Researcher: The target is a putative secreted protein (Por secretion system target) from Flavobacteriaceae. The site is mostly loops, rich in glycine and acidic residues, so a binder must compete with water for polar groups while finding nonpolar surface to bury.

Target sequence: MKKITLLAAAFAVSTFMNAQDVLSHSADNTFTDGGGVACASDPDETPGTGDESTSDNIWYRNYTPSDFGYTGDFNIEGANFFIQFSDFSGNNPTHDYTVRFYISSAAFPGGELTEIGSIALQTSVAEDEVLVEARLENAITLPATTEIIVAVDMPDAPETPDNYDVRVGINGAGQNEPTYLTSVDGCGITTPTPVASLGNFPNNNAVLDLVGSGSLALDSAIASQVSLYPNPVNDVLNVTVPSSIQIEGATMYNILGKGTQVEVSANNTINTSSLASGVYLLTINTNEGNITKKVVKQ

Starting minibinder, 83 residues: MKFVEYMGLSIYFKKDGDKLLFFYLPDEDIEPSEDVSEDDLSQVGMLDLKTGTGSSFYTDTDEALSKKNISEVYDLVKDELDD

Structure prediction before any mutation:
Amino acid sequence: MKKITLLAAAFAVSTFMNAQDVLSHSADNTFTDGGGVACASDPDETPGTGDESTSDNIWYRNYTPSDFGYTGDFNIEGANFFIQFSDFSGNNPTHDYTVRFYISSAAFPGGELTEIGSIALQTSVAEDEVLVEARLENAITLPATTEIIVAVDMPDAPETPDNYDVRVGINGAGQNEPTYLTSVDGCGITTPTPVASLGNFPNNNAVLDLVGSGSLALDSAIASQVSLYPNPVNDVLNVTVPSSIQIEGATMYNILGKGTQVEVSANNTINTSSLASGVYLLTINTNEGNITKKVVKQ
Amino acid sequence: MKFVEYMGLSIYFKKDGDKLLFFYLPDEDIEPSEDVSEDDLSQVGMLDLKTGTGSSFYTDTDEALSKKNISEVYDLVKDELDD
């Protein structure tokens, strides 16, 4: 699913065009109470006593930004996910955990993961059912063709007296790729494993999204319907787009690669009267992706 | 779904390929029987029959079988799995 944050009012105020994109395998961003799968901390050998804590659990999602239409580089900025937290102790304990970003030596889950970034966090029952927006201090830039793995790494929760259940929250909406889990100490699951394969959990859909930014390419069939005229141009360049396409901005590059943002009027025109004669590349940003065309200024 | 009595609980089990899945019935108002709907059961563990590895899971309740519980239940039911 492509997501482009459209800020029609902010487009008129271009200084706020720093919206983050959310890449998600979940059909929507809702929380479903009482779901989820987590491996248990060494449960009491007398079954039926309840109130056991969660063990080490890591939930994973994999994202290749080019599958979402991104081109060039993608900037990893963070992750969004739900927390589900049940405090059995009543003592309001806190849990330290880590969001991790990896690349893989082969198609996930078959490769060896190399951590490329992390975010140290703390949670408690106050964040039960809350969507957490975790953000890196510094974005990580990779080619959009890179398979990126985002994980929420929940260490073992204590047994009594401060016991609790902590896990990534789920929803009942569909997902287009699996949620993966490991739990080395809790379940002996040492390789990221689809949750659906662990039991009767076909709809166990962790909301765990990759947050970042990048450039989307305009679909080639739609791109062929974009035209610029006159070309060569004197003063006013007209841009024709299909009716489903909204222009959000444009940048004119000279032959040295220097880009200057240009204003696109409500009538899809660009004033080129101040440009020196020569050859330019015009990159047009739209709600459906970007396209670059050659412009000759007379 | 078949079940056995184990330490005061009715533990249901189902083979799914190379995995043996374990469930219990959390609703005290439902009488245990083989006719109990799978929708009323909560999974509490799994045994990988190829590796012998037991896994203790929380799902929609806070009940899970220990790895020792899983091993002991497996010993009770293993002769019934040939179907």

Modeller: All the structures and effects on binding discussed here are computed predictions, with no laboratory measurement behind them.

Researcher: In the first trial, is binding lost with binder Leu65 to Ile?

Modeller: Yes, predicted binding declines. This loop leucine grazes target Pro43 and Pro47, and the isoleucine variant cannot be placed reliably. Branching next to the backbone may suit the loop poorly.

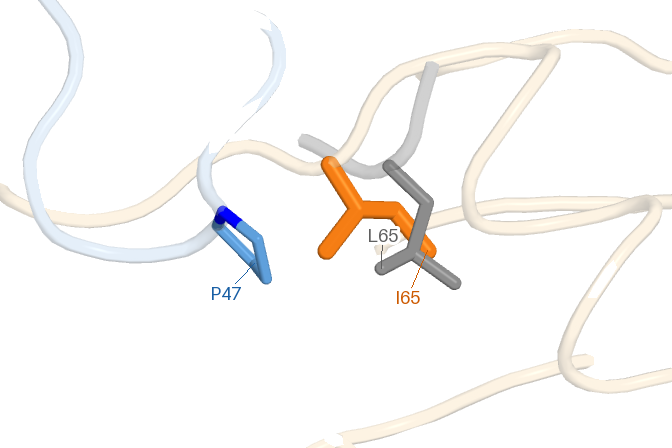
Binder Leu65 to Ile near target Pro47, with the old side chain gray, the new one orange and target residues blue. Only one of the repeated predictions is pictured each time, with dashes for its possible hydrogen bonds; the text follows the consensus of the predictions, so the two can differ.

Researcher: Is the Glu63 to Asp variant a stronger or weaker binder than the best design so far?

Modeller: Neither, it is predicted to be about on par, so Glu63 stays. From its loop, glutamate lies against target Gly48 and hydrogen-bonds to its backbone. The shorter aspartate only brushes target Glu52, but binder Leu65 settles onto target Pro47, perhaps compensating.

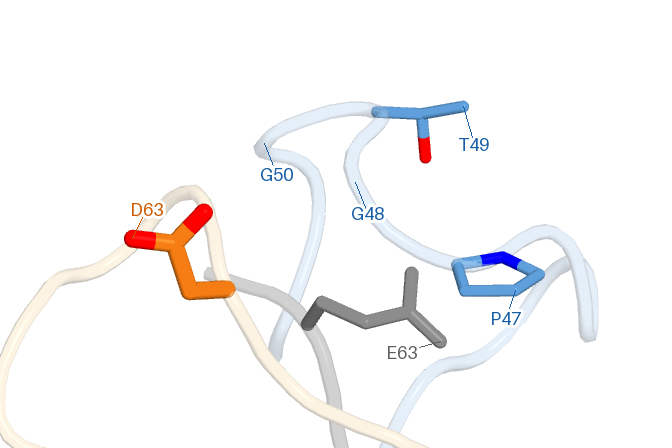
Binder Glu63 to Asp near target Pro47, Gly48, Thr49 and Gly50.

Researcher: Would skipping Ser66 to Trp mean missing a better binder?

Modeller: No, predicted binding falls sharply. The loop serine rests on target Pro43, and the tryptophan variant has no dependable pose. The large indole probably lacks room.

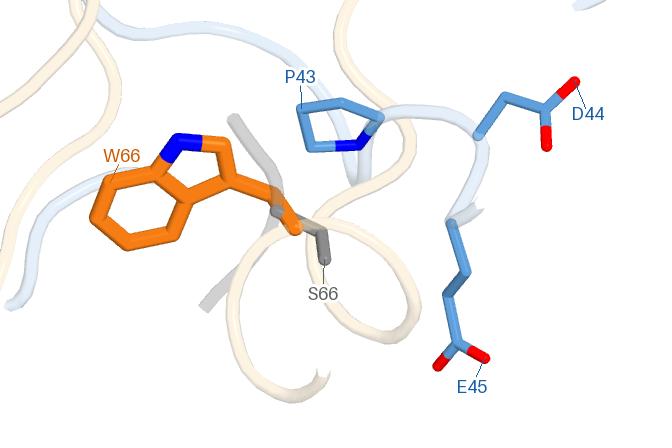
Binder Ser66 to Trp, overlaid on the earlier pose, near target Pro43, Asp44 and Glu45.

Researcher: What happens if we go with binder Leu65 to Thr?

Modeller: Modelled binding gets much weaker. Leucine's light touch on target Pro43 and Pro47 gives way to an uncertain placement. Threonine branches like isoleucine and is also smaller and more polar, which may explain the larger loss.

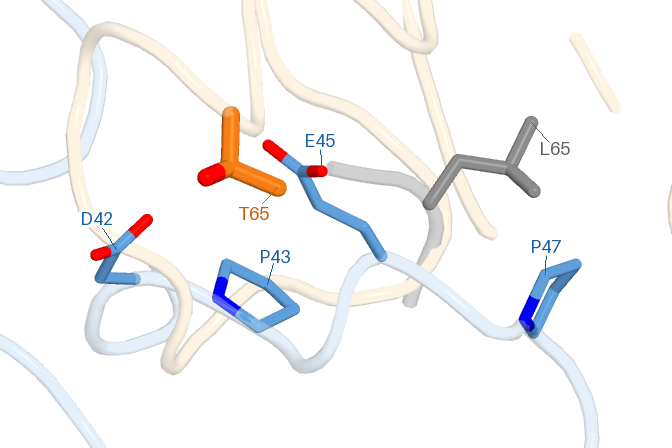
Binder Leu65 to Thr, overlaid on the earlier pose, near target Pro43, Glu45 and Pro47.

Researcher: Is binding lost with binder Ser56 to Asp?

Modeller: Yes, it is expected to decline. This serine in the fifth strand pairs its backbone with target Ala40 and touches target Pro43. Aspartate yields no trustworthy arrangement, possibly because its charge is costly to bury at an acidic site.

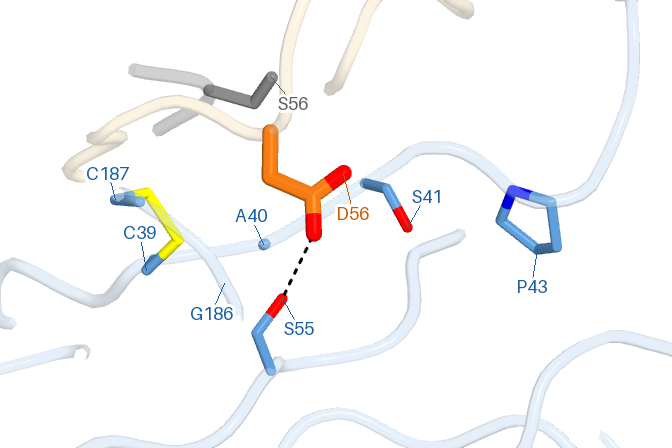
Binder Ser56 to Asp near target Cys39, Ala40, Pro43 and Cys187.

Researcher: Does Lys19 to Arg make the binder stronger or weaker?

Modeller: Neither, in the prediction, so Lys19 stays. From the third strand, lysine just reaches target Ser197, whereas arginine hydrogen-bonds to its backbone. That bond may be worth little more than the bonds to water it replaces.

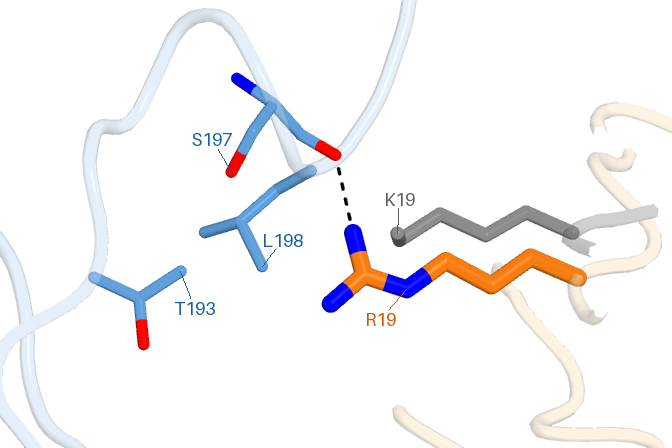
Binder Lys19 to Arg near target Thr193, Ser197 and Leu198.

Researcher: Would leaving out Phe57 to Tyr mean missing a better binder?

Modeller: No, computed binding declines. The loop phenylalanine sits against target Cys39, Cys187 and Leu198, while the tyrosine variant's position is uncertain. This nonpolar patch may offer the added hydroxyl neither space nor a partner.

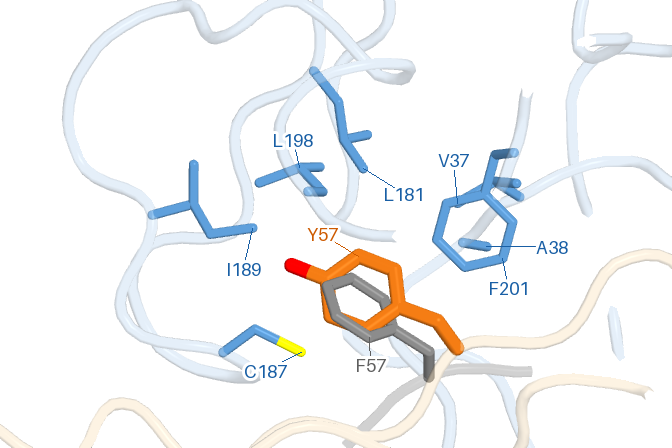
Binder Phe57 to Tyr near target Val37, Cys187, Leu198 and Phe201.

Researcher: What happens with binder Ser55 to Leu?

Modeller: Predicted binding gets weaker. In the fifth strand, serine nestles against target Cys187 and hydrogen-bonds to its backbone. Leucine gives no reliable complex, plausibly because it adds bulk and removes the hydroxyl.

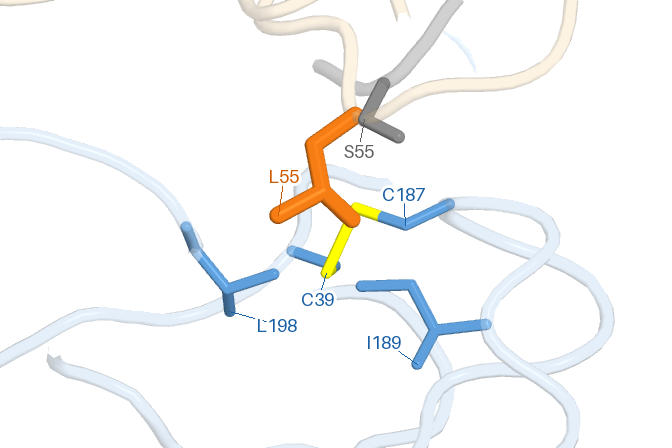
Binder Ser55 to Leu, overlaid on the earlier pose, near target Cys39, Cys187, Ile189 and Leu198.

Researcher: Is binding lost with binder Asp62 to Arg?

Modeller: No, predicted binding improves, and Arg62 is carried forward. Both residues lean from the loop onto target Gly50 and Phe88, but arginine adds a hydrogen bond to the Gly50 backbone. A positive charge may also suit the acidic surroundings.

Elsewhere, binder Met7, Thr53 and Leu65 gain packing on target Thr46, Gly188 and Pro47, respectively. Binder Ser56 and Ser66 leave target Pro43, and binder Tyr58 loses its bond to the target Glu52 backbone, so the gain may not be purely local.

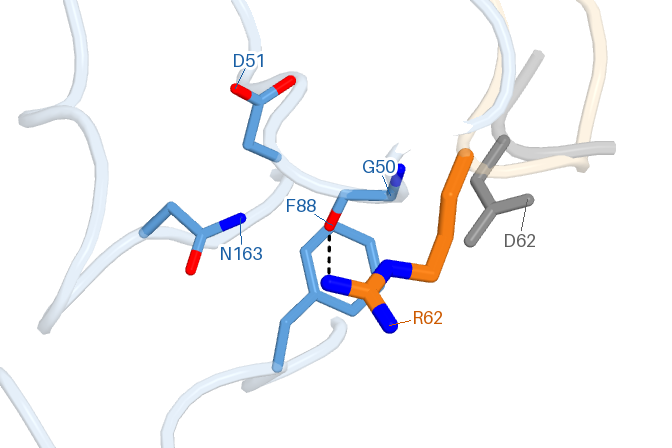
Binder Asp62 to Arg near target Gly50, Asp51, Phe88 and Asn163.

Researcher: Is the Ser66 to Val variant a stronger or weaker binder than the best design so far?

Modeller: Far weaker, as modelled. The loop serine now rests against target Glu45, and with valine no convincing pose emerges. Even modest nonpolar bulk seems unwelcome here.

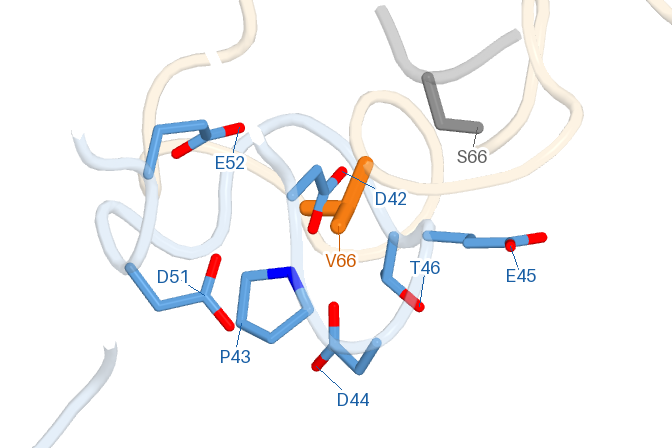
Binder Ser66 to Val, overlaid on the earlier pose, near target Pro43, Asp44, Glu45 and Glu52.

Researcher: Would skipping Ser56 to Pro mean missing a better binder?

Modeller: Yes, it is predicted to bind better, so Pro56 joins Arg62. The strand's backbone hydrogen bond with target Ala40 survives, as proline can still accept one through its carbonyl. Proline adds packing on target Pro43 and Cys187 and may stiffen the backbone. That apparently outweighs binder Met7 parting from target Thr46 and binder Arg62 from target Gly50.

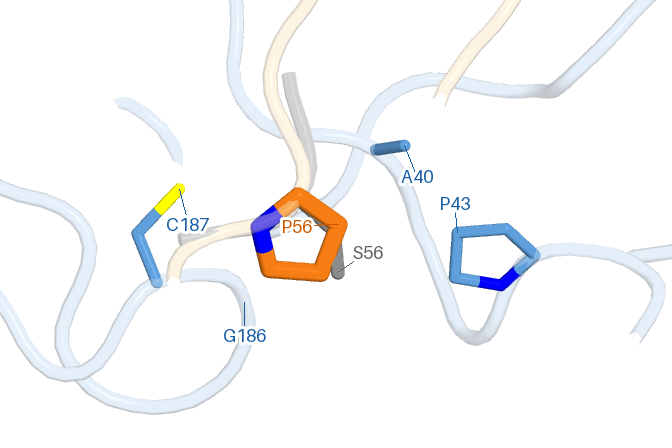
Binder Ser56 to Pro near target Ala40, Pro43, Gly186 and Cys187.

Researcher: What happens if we go with binder Ser55 to Trp?

Modeller: Predicted binding gets much weaker. Tryptophan spreads over target Gly186, Cys187 and Gly188 but forfeits serine's bond to the Cys187 backbone. Binder Pro56 also loses its packing on target Cys187, and binder Gln43 and Met46 lose contacts with target Leu198. Gains elsewhere, including binder Phe57 on target Ile189, seem not to repay this.

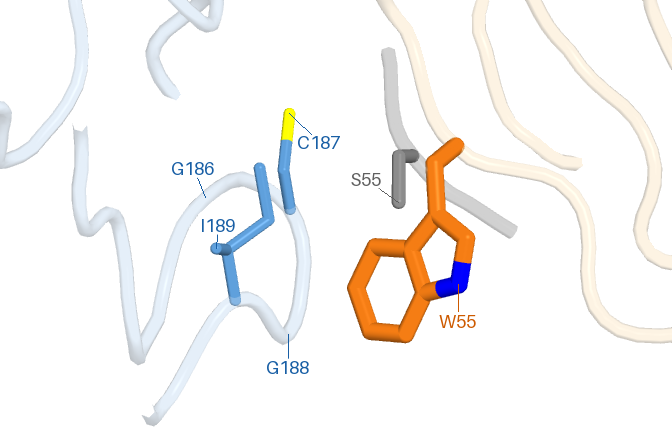
Binder Ser55 to Trp near target Gly186, Cys187, Gly188 and Ile189.

Researcher: Is binding lost with binder Gly54 to Pro?

Modeller: No, it is predicted to be preserved, with no clear gain, so Gly54 stays. Either residue in this strand position only skims target Cys187. A new contact between binder Ala64 and target Pro43 appears to add little.

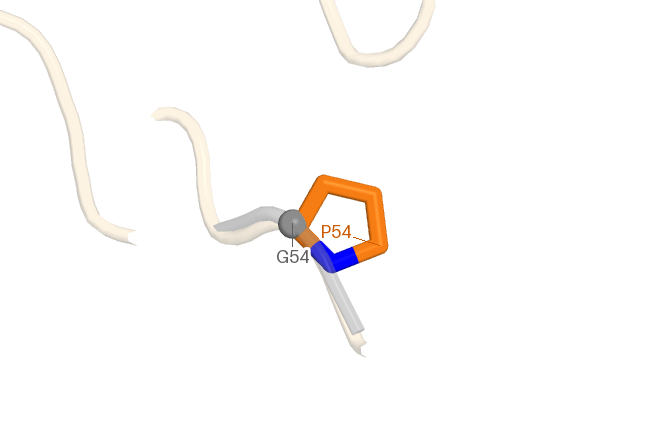
Binder Gly54 to Pro, with no target residue close enough to be drawn.

Researcher: With Pro56 and Arg62 present, does Ser66 to Trp make the binder stronger or weaker?

Modeller: Again far weaker in the prediction. Serine's contact with target Glu45 gives way to an unreliable pose. Together with valine, this suggests the loop needs a small, polar residue here.

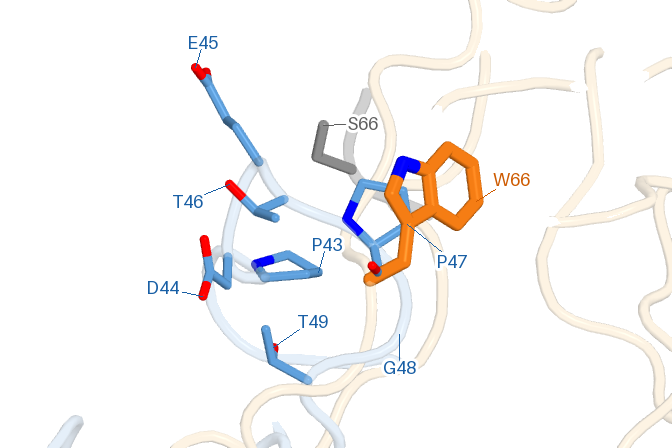
Binder Ser66 to Trp, overlaid on the earlier pose, near target Pro43, Glu45, Thr46 and Pro47.

Researcher: Would leaving out Ser55 to Asp mean missing a better binder?

Modeller: No, expected binding drops steeply. Serine bonds to the target Cys187 backbone, whereas the aspartate variant cannot be positioned with confidence. Unlike a hydroxyl, a carboxylate cannot donate a hydrogen bond. Taken with leucine and tryptophan, this implies that both size and bonding chemistry matter.

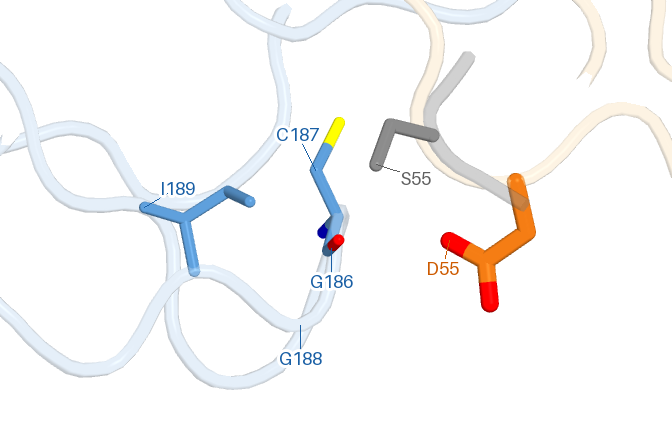
Binder Ser55 to Asp near target Gly186, Cys187, Gly188 and Ile189.

Researcher: What happens with binder Arg62 to Lys?

Modeller: Predicted binding is roughly unchanged, so Arg62 stays. In the best design so far, arginine pairs its backbone with target Asp51 and Glu52, touches target Phe88 and hydrogen-bonds to target Ser86. Lysine keeps all but the Ser86 bond and reaches target Asp165, though it nears the like charge of target Arg167. Either long, positive side chain seems to serve.

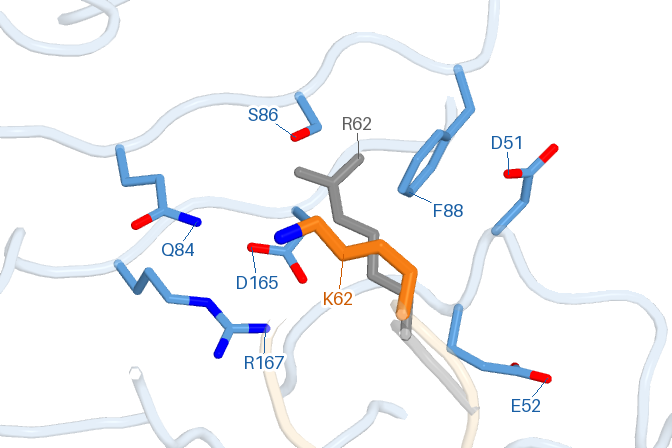
Binder Arg62 to Lys near target Asp51, Glu52, Ser86, Phe88, Asp165 and Arg167.

Researcher: Is binding lost with binder Tyr58 to Leu?

Modeller: No, modelled binding improves, and the replacement is kept. Both loop residues pair their backbone with target Ala38 and lie against target Ala40, Glu52 and Thr54. Leucine gives up packing on target Ala38 and hydrogen bonds to target Glu52 and Asp165, but fits against target Ser53 and Asp165. Its backbone now bonds to target Arg167, which tyrosine leaned on.

Binder Glu38 also gains a bond to target Asn200, and binder Glu63 escapes the like charge of target Glu52, although binder Thr59 leaves target Phe201. The smaller side chain may let the loop seat better.

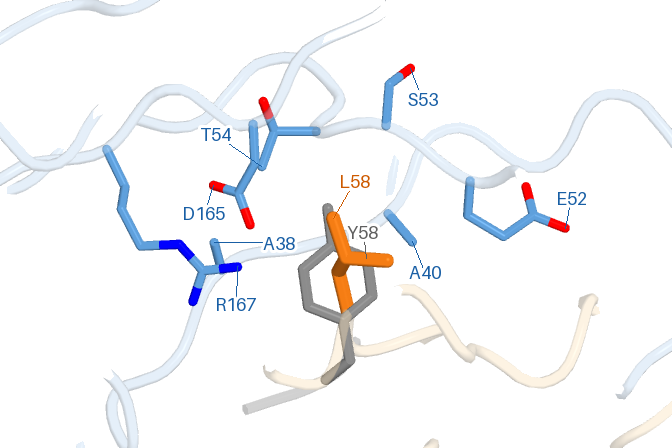
Binder Tyr58 to Leu near target Ala38, Ala40, Glu52, Asp165 and Arg167.

Researcher: Which design comes out best overall?

Modeller: The one combining Asp62 to Arg, Ser56 to Pro and Tyr58 to Leu. It is predicted to bind far better than the start, with a confidently modelled interface.

Final sequence: MKFVEYMGLSIYFKKDGDKLLFFYLPDEDIEPSEDVSEDDLSQVGMLDLKTGTGSPFLTDTREALSKKNISEVYDLVKDELDD

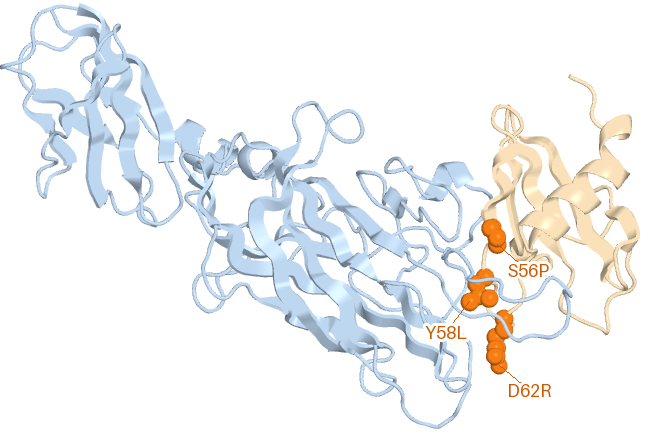
The whole final complex, with the target pale blue, the binder pale orange and side chains that differ from the start as orange spheres.

Researcher: What does this target want from a binder?

Modeller: The predictions favor a close-fitting core at binder positions 55 to 58. That means a small hydroxyl-bearing serine at 55 for the target Cys187 backbone, proline at 56 pairing with target Ala40, phenylalanine at 57 on the nonpolar patch around target Cys39 and Leu198, and leucine at 58 pairing with target Ala38. At binder position 62, they favor a long, positive side chain beside target Phe88.

Around that core, binder Tyr6, Met7 and Leu9 cover target Pro47, binder Gln43 bonds to the backbone of target Leu198 and Asn200, and binder Lys68 forms a salt bridge with target Glu45, though no trial tests these positions.

The predictions also favor keeping binder Leu65 and Ser66, and avoiding aspartate at 55 or 56, extra bulk at 55 or 66, a ring hydroxyl at 57, and branching next to the backbone at 65.